Mutating a nanobody against a DUF86 domain-containing protein

A helical surface that mixes charged side chains with leucines and tyrosines poses a double problem: a binder has to cover the nonpolar patches without stranding charges away from water. That was the task for this nanobody against a DUF86 domain-containing protein from Fusobacteriaceae. All structures and effects on binding here were computed, so they are plausible guesses rather than measurements.

Target: MSPNIANDLLYILSILESIGKLSEYTKGYSDAEEFFEVVNQMPFNASLSLLVNIGEASGKMSKELREKHVNIPWKTMKNFRNRVAYDYVNLNIFIISDVIKDKLPSILENLEDIVSVELNNKKFILEEYQDAYRQQVL

Starting nanobody: QVQLVEYGGGSVQAGGYLRLSCVASGSIFGLNNMGWYRQAPGKERELVASIAFYGLINYADSVKGRFTISRDNAKNTVYLQMNSLKPEDTAVYYCAAGRLSGKEPDYWGQGTQVTVSS

Predicted complex (target, then binder):
């Protein structure tokens, strides 16, 4: 994998995976308080970890890619880690629910568009895209 | 364009098993989510199983524990292992593929008939 070109691809694929898992964990729960309480908060805490990953991967995205794709709210995504506080007194389950249900779906769509565009522009390497699934799962 | 071709359909007695495969060809853009749908006569097409390129899997409740979906990205192939088949599993089974962000699949195969006799 080419170091500079493949780094952005890996970060985008990690974000896509995290959003997909968040969608699955929250499926069937329309009530933020209900979701917060299930299984001794284990799915909710997993969701917080996924939001942190999204923020960290977004912050590692190259400046070139971020400036080319300004329709993505890169700064907002980077700040997901800050909004997921370790201090439960500051935790707002309704804001977290809003991010997952209302913000992430459009971000998912736009990130998939970036992958298609940058593969067509040969900034992302097709073989590396095809291989990324195997490495992330194994 | 993506083309999807299903294999492995046929007739089997209740309690039997079948393995379906779906081979994708053409451009691989948009194959992030692949899966199987089925449609019995007079009924709406329903999701049976789906698998994301990163391995996240979903099953319809009616097939959980009996069916297993898997994918081989090197061969652009998705499999459906169907065990403990019941007459109500009788349907045309369609391979489908699309984007993770999509509400509906973008590409469909022509379908393969599965018939389970009692």
């Amino acid at each position: 994998m080419s170091p500079n070109i493949a780094n952005d691809l890996l970060y985008i694929l990690s974000i896509l995976e995290s959003i997909g898992k968040l969608s699955e964990y929250t499926k069937g729960y329309s009530d933020a308080e209900e979701f917060f309480e299930v299984v001794n908060q284990m799915p909710f805490n997993a969701s917080l970890s996924l939001l942190v990953n999204i923020g960290e991967a977004s912050g590692k995205m190259s400046k070139e890619l971020r400036e080319k794709h300004v329709n993505i709210p890169w700064k907002t995504m980077k700040n997901f880690r800050n909004r997921v506080a370790y201090d439960y007194v500051n935790l707002n389950i309704f804001i977290i629910s809003d991010v997952i249900k209302d913000k992430l779906p459009s971000i998912l769509e736009n990130l998939e568009d970036i992958v298609s565009v940058e593969l067509n522009n040969k900034k992302f390497i097709l073989e590396e895209y095809q291989d990324a699934y195997r490495q992330q799962v194994l | 364009q993506v083309q999807l071709v299903e294999y492995g359909g046929g007739s089997v007695q209740a309690g039997g098993y079948l393995r379906l495969s779906c081979v994708a060809s053409g451009s691989i853009f948009g194959l992030n989510n692949m899966g199987w749908y089925r449609q019995a006569p007079g009924k709406e097409r329903e999701l049976v199983a789906s698998i994301a390129f990163y391995g996240l899997i979903n099953y319809a409740d009616s097939v959980k524990g009996r069916f297993t979906i898997s994918r081989d990205n090197a061969k652009n192939t998705v499999y459906l292992q169907m065990n403990s088949l019941k007459p109500e599993d009788t349907a045309v089974y369609y391979c489908a593929a699309g984007r993770l962000s999509g509400k509906e699949p973008d590409y469909w195969g022509q379908g393969t008939q599965v018939t389970v006799s009692s």

Numbering runs sequentially along each chain, without an antibody scheme. The parent sequence means the best design at that point.

1. Y54F with S101K lowered predicted affinity relative to the parent sequence. Binder Tyr54 in CDR2 had rested against target Glu17 and Tyr133, while Ser101 in CDR3 had hydrogen-bonded to target Glu112 through both backbone and side chain. The variant could not be placed reliably. Losing the serine hydroxyl may have mattered, but neither mutation was tested alone.

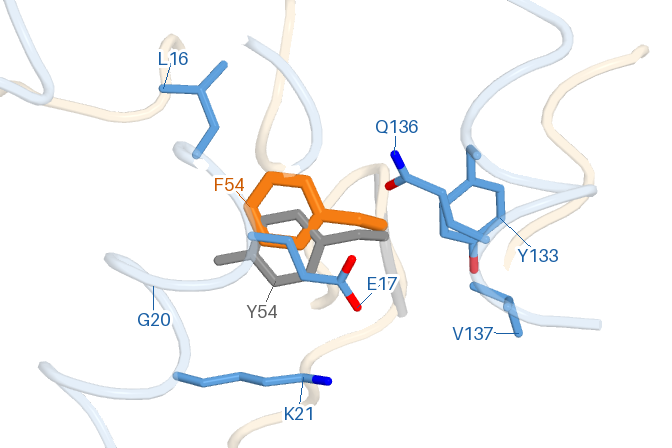
Y54F overlaid on the parent pose near target Glu17 and Tyr133, with the old side chain gray, the new one orange and target residues blue. Here and below, any dashes link polar atoms that lie close in one sampled model; the text counts only contacts that most of the models share.

2. I28Y likely made a poorer binder than the parent sequence. Ile28 in CDR1 had leaned on target Leu126, and with tyrosine no dependable binding mode emerged. A larger ring with a polar tip probably suited this nonpolar spot less well.

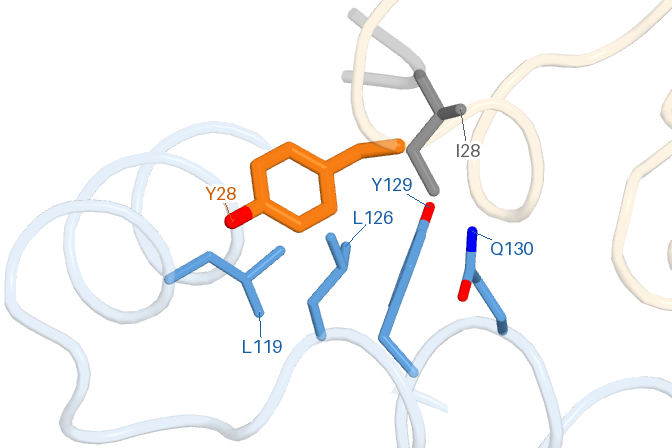
I28Y overlaid on the parent pose near target Leu119, Leu126 and Tyr129.

3. The binder carrying R99A was predicted to underperform the parent sequence. Arg99 in CDR3 had formed salt bridges with target Glu112 and Asp113 and a hydrogen bond to the backbone of Glu109. Alanine can do none of this, which plausibly explains why its placement became uncertain.

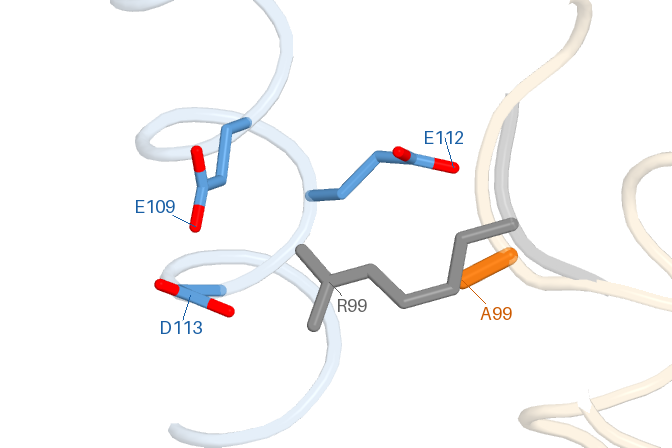
R99A overlaid on the parent pose beside target Glu109, Glu112 and Asp113.

4. The N32V, A52T and Y54T variant performed worse than the parent sequence in the prediction. It gave up the binder's Asn32 amide, which had hydrogen-bonded to target Glu112, and the Tyr54 ring. It also enlarged Ala52, which had only grazed target Tyr133. No clear pose resulted, and the blame could not be divided.

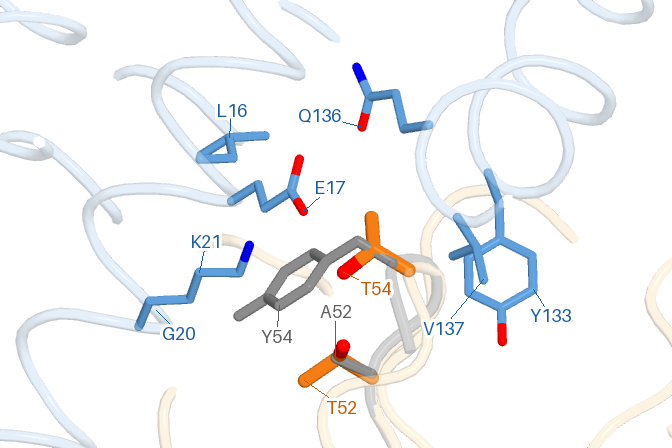
Y54T and A52T overlaid on the parent pose near target Glu17, Lys21 and Tyr133.

5. F29L with F53V rendered the binder far more potent in predicted binding, and both were carried forward. In CDR1, Phe29 had touched target Leu119 and Asn120, whereas Leu29 lay against Ser116, Leu119 and Tyr129. In CDR2, position 53 traded target Leu13 for Tyr133 and Gln136. The pose shifted: framework Arg71 reached target Leu138, framework Asn73 hydrogen-bonded to the backbone of target Tyr133, and binder Ile28 left target Leu126. Smaller side chains may have let the nanobody settle better, though this comparison did not separate them.

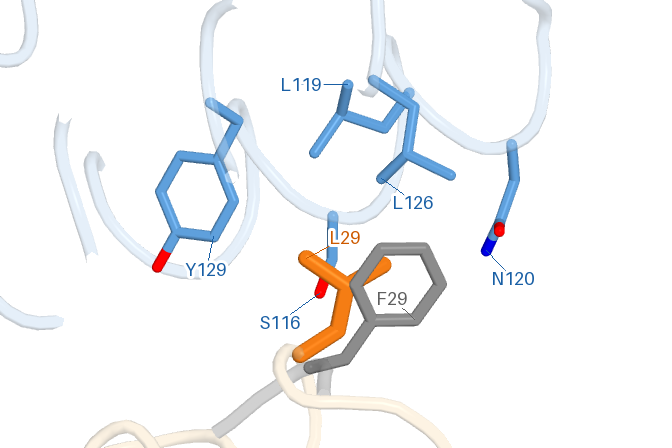
F29L among target Ser116, Leu119, Asn120 and Tyr129.

6. With L31W, I57L and N58H, predicted affinity fell sharply. Binder Leu31 and Ile57 had only brushed target Tyr133 and Lys27, respectively, and Asn58 had no consistent partner. The variant lacked a reliable pose, which such marginal contacts did not explain.

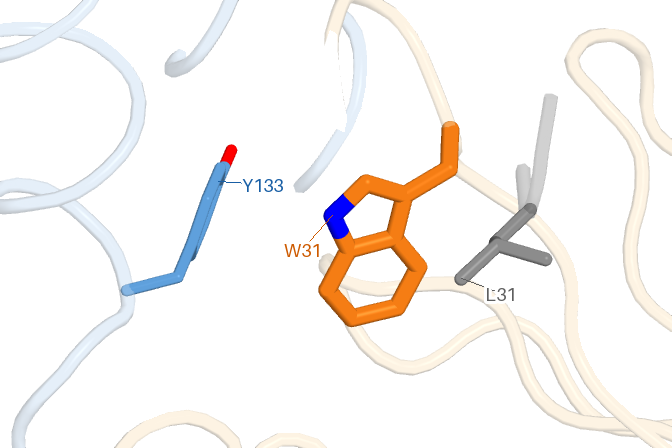
L31W beside target Tyr133.

7. L31W alone greatly decreased predicted affinity relative to the parent sequence, again leaving the pose unresolved. Tryptophan was therefore enough to cause a large loss. Since binder Leu31 hardly met the target, my guess is that the bulky indole disturbed CDR1 or obstructed its approach.

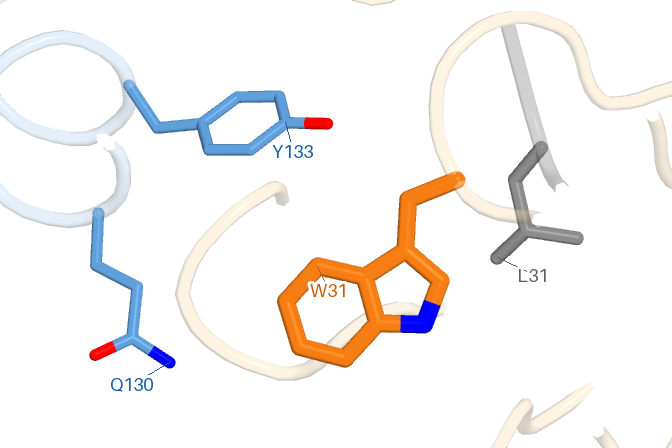
L31W near target Gln130 and Tyr133.

8. N32Y, S101A and G102D likely made a far poorer binder than the parent sequence. Binder Asn32 had been hydrogen-bonded to target Tyr129 and Ser101 to target Glu112, while Gly102 skimmed target Glu109. No trustworthy complex emerged. Added bulk, a missing hydroxyl and a new negative charge near glutamates were all possible causes.

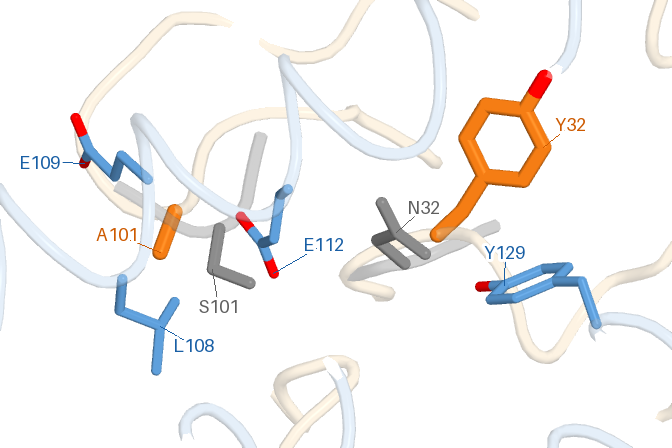
S101A and N32Y overlaid on the parent pose near target Glu109, Glu112 and Tyr129.

9. The binder carrying the reversion L29F was predicted to underperform the parent sequence by a wide margin. Leu29 had fitted against target Ser116, Leu119 and Tyr129, while phenylalanine gave no convincing pose. Because binder Val53 stayed, this isolated a preference for leucine, perhaps because a rigid ring fitted poorly against the helices.

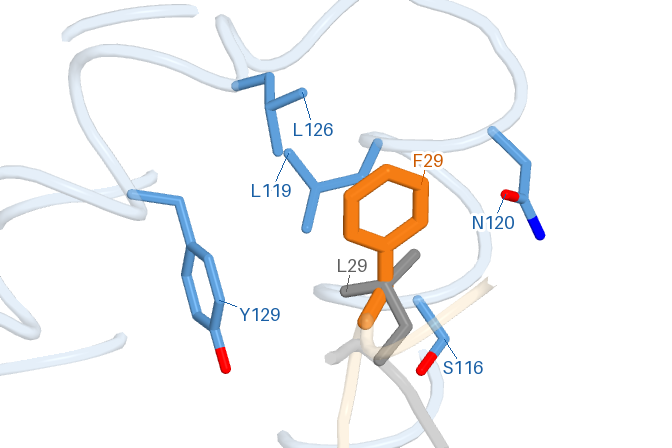
L29F among target Ser116, Leu119 and Tyr129.

10. The I57W and R99H variant performed far worse than the parent sequence in the prediction, and its position on the target was uncertain. Binder Arg99 had paired with target Asp113 and touched Ser116. Histidine, shorter and mostly neutral, would struggle to keep that salt bridge, although tryptophan near target Lys27 may also have hurt.

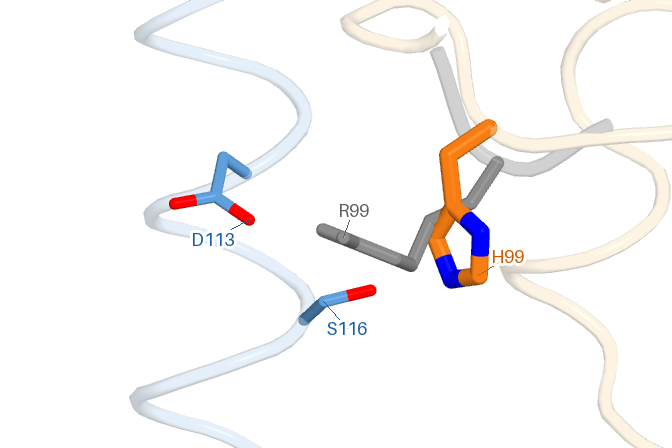
R99H overlaid on the parent pose beside target Asp113 and Ser116.

11. N32L, V53F and G102R rendered the binder more potent in predicted binding, and all three were kept. Binder Leu32 still lay against target Glu112 but lacked the hydrogen bond to Tyr129. The restored Phe53 spanned target Leu13 and Tyr133, where valine had met Tyr133 and Gln136. Binder Arg102 found no steady partner, though its charge might have complemented the acidic surface. Elsewhere, binder Leu29 exchanged target Leu119 and Tyr129 for Glu112 and Val115, and Tyr54 gained target Lys21. Better nonpolar coverage was a reasonable explanation, but no single mutation could be credited.

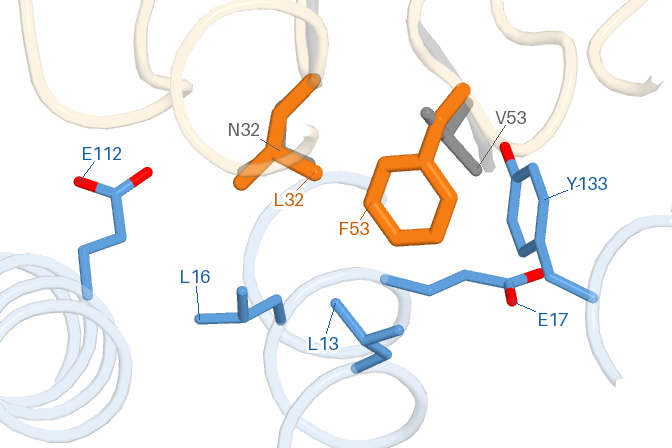
V53F and N32L near target Leu13, Glu112 and Tyr133, with the previous binder overlaid on the new pose.

12. With N58H, predicted affinity rose, and the mutation joined the parent sequence. Both side chains at this CDR2 position only grazed target Glu24 and Lys27, and binder Asn73 lost its hydrogen bond to target Tyr133, so the contacts did not explain the gain. The same mutation had accompanied L31W in variant 6, a reminder that a losing combination does not condemn every member.

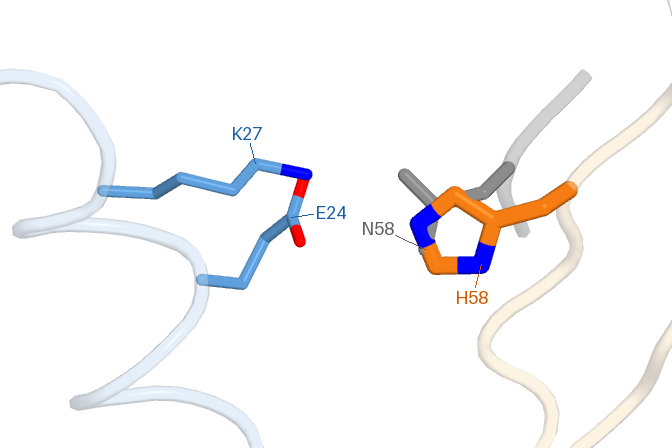
N58H near target Glu24 and Lys27.

13. L29F on this newer parent sequence decreased predicted affinity. Binder Leu29 had contacted target Glu112 and Ser116, whereas phenylalanine held no steady contact. The pose moved, bringing binder Leu31 onto target Leu13 but separating Ile28 from target Tyr129 and Leu32 from target Glu112. Leucine was thus preferred with either valine or phenylalanine at binder position 53.

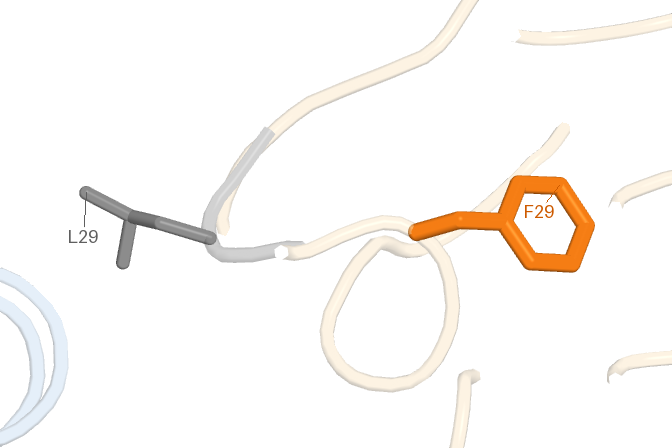
L29F with the previous binder overlaid on the new pose and no target residue near enough to draw.

14. F53G with R99K likely made a far poorer binder than the parent sequence, with no dependable pose. Glycine removed the binder ring that had covered target Leu13, Leu16 and Tyr133. Lysine kept the charge of Arg99 but not the guanidinium group suited to engaging target Glu109, Glu112 and Asp113 together. Either loss could have dominated.

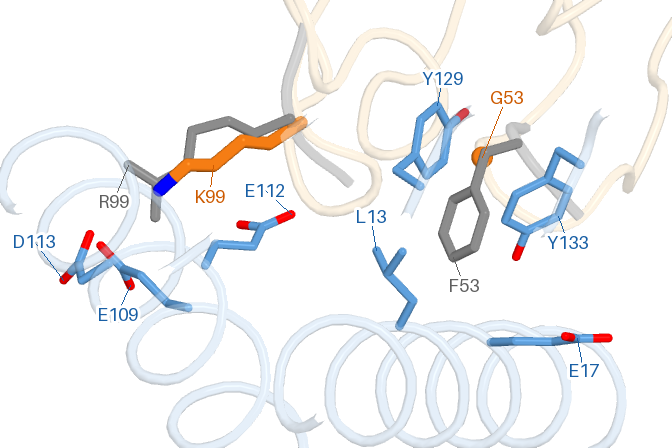
F53G and R99K overlaid on the parent pose near target Leu13, Glu112, Asp113 and Tyr133.

15. The binder carrying H58N and S101P was predicted to fall far short of the parent sequence and could not be placed with confidence. H58N undid an earlier gain. Proline lacks both the backbone NH and the hydroxyl available to binder Ser101 for bonding to target Glu112, so it probably added to the loss.

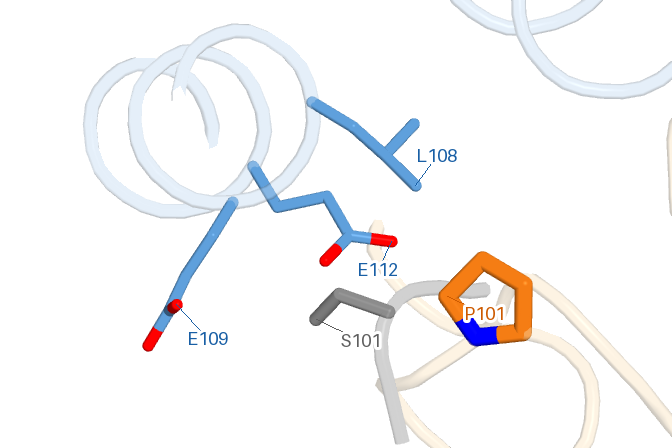
S101P overlaid on the parent pose beside target Leu108, Glu109 and Glu112.

16. The I28A variant performed worse than the parent sequence in the prediction. Binder Ile28 had nestled among target Leu119, Leu126 and Tyr129, while alanine scarcely reached the leucines. Together with I28Y, this suggested a patch suited to a medium-sized aliphatic side chain.

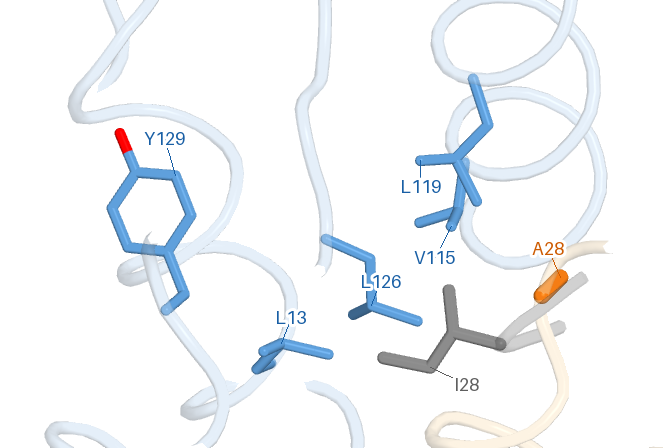
I28A facing target Leu119, Leu126 and Tyr129.

The best design was variant 12, which differed from the start by F29L, N32L, N58H and G102R. It was predicted to bind far better than the starting nanobody, with a confidently modelled interface.

Final nanobody: QVQLVEYGGGSVQAGGYLRLSCVASGSILGLLNMGWYRQAPGKERELVASIAFYGLIHYADSVKGRFTISRDNAKNTVYLQMNSLKPEDTAVYYCAAGRLSRKEPDYWGQGTQVTVSS

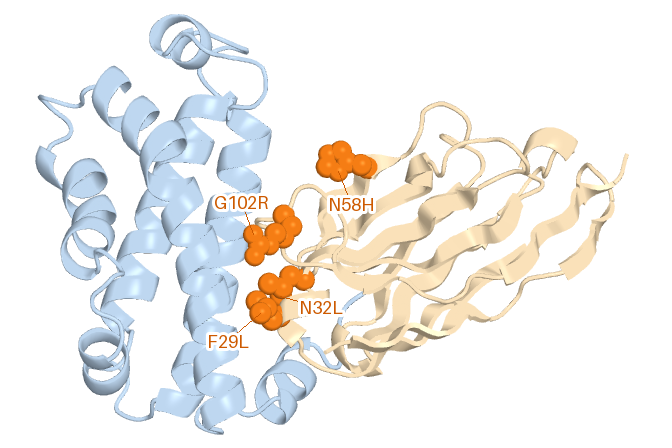
The final complex, with the target pale blue, the binder pale orange and side chains that differ from the start as orange spheres.

Overall, the predictions favored a binder that met the target's acidic Glu109, Glu112 and Asp113 with positive charge and hydrogen-bond donors. Binder Arg99, Ser101 and the backbone of Leu100 supplied them. Around that polar center they favored fitted nonpolar side chains: Ile28 against target Leu119, Leu126 and Tyr129, Leu29 beside target Ser116, and a hydrophobic residue at 53, finally phenylalanine against target Leu13, Leu16 and Tyr133. Binder Tyr54 covered target Glu17, Gly20 and Lys21, though it was never mutated alone. His58 in the binder helped for unclear reasons, while Leu32 and Arg102 were supported only as part of a group.

On the binder, the predictions disfavored tyrosine or alanine at 28, phenylalanine at 29, tryptophan at 31 and alanine at 99. Less directly, through combined mutations, they also argued against other replacements of Arg99, changes to Tyr54 or Ser101, and glycine at 53.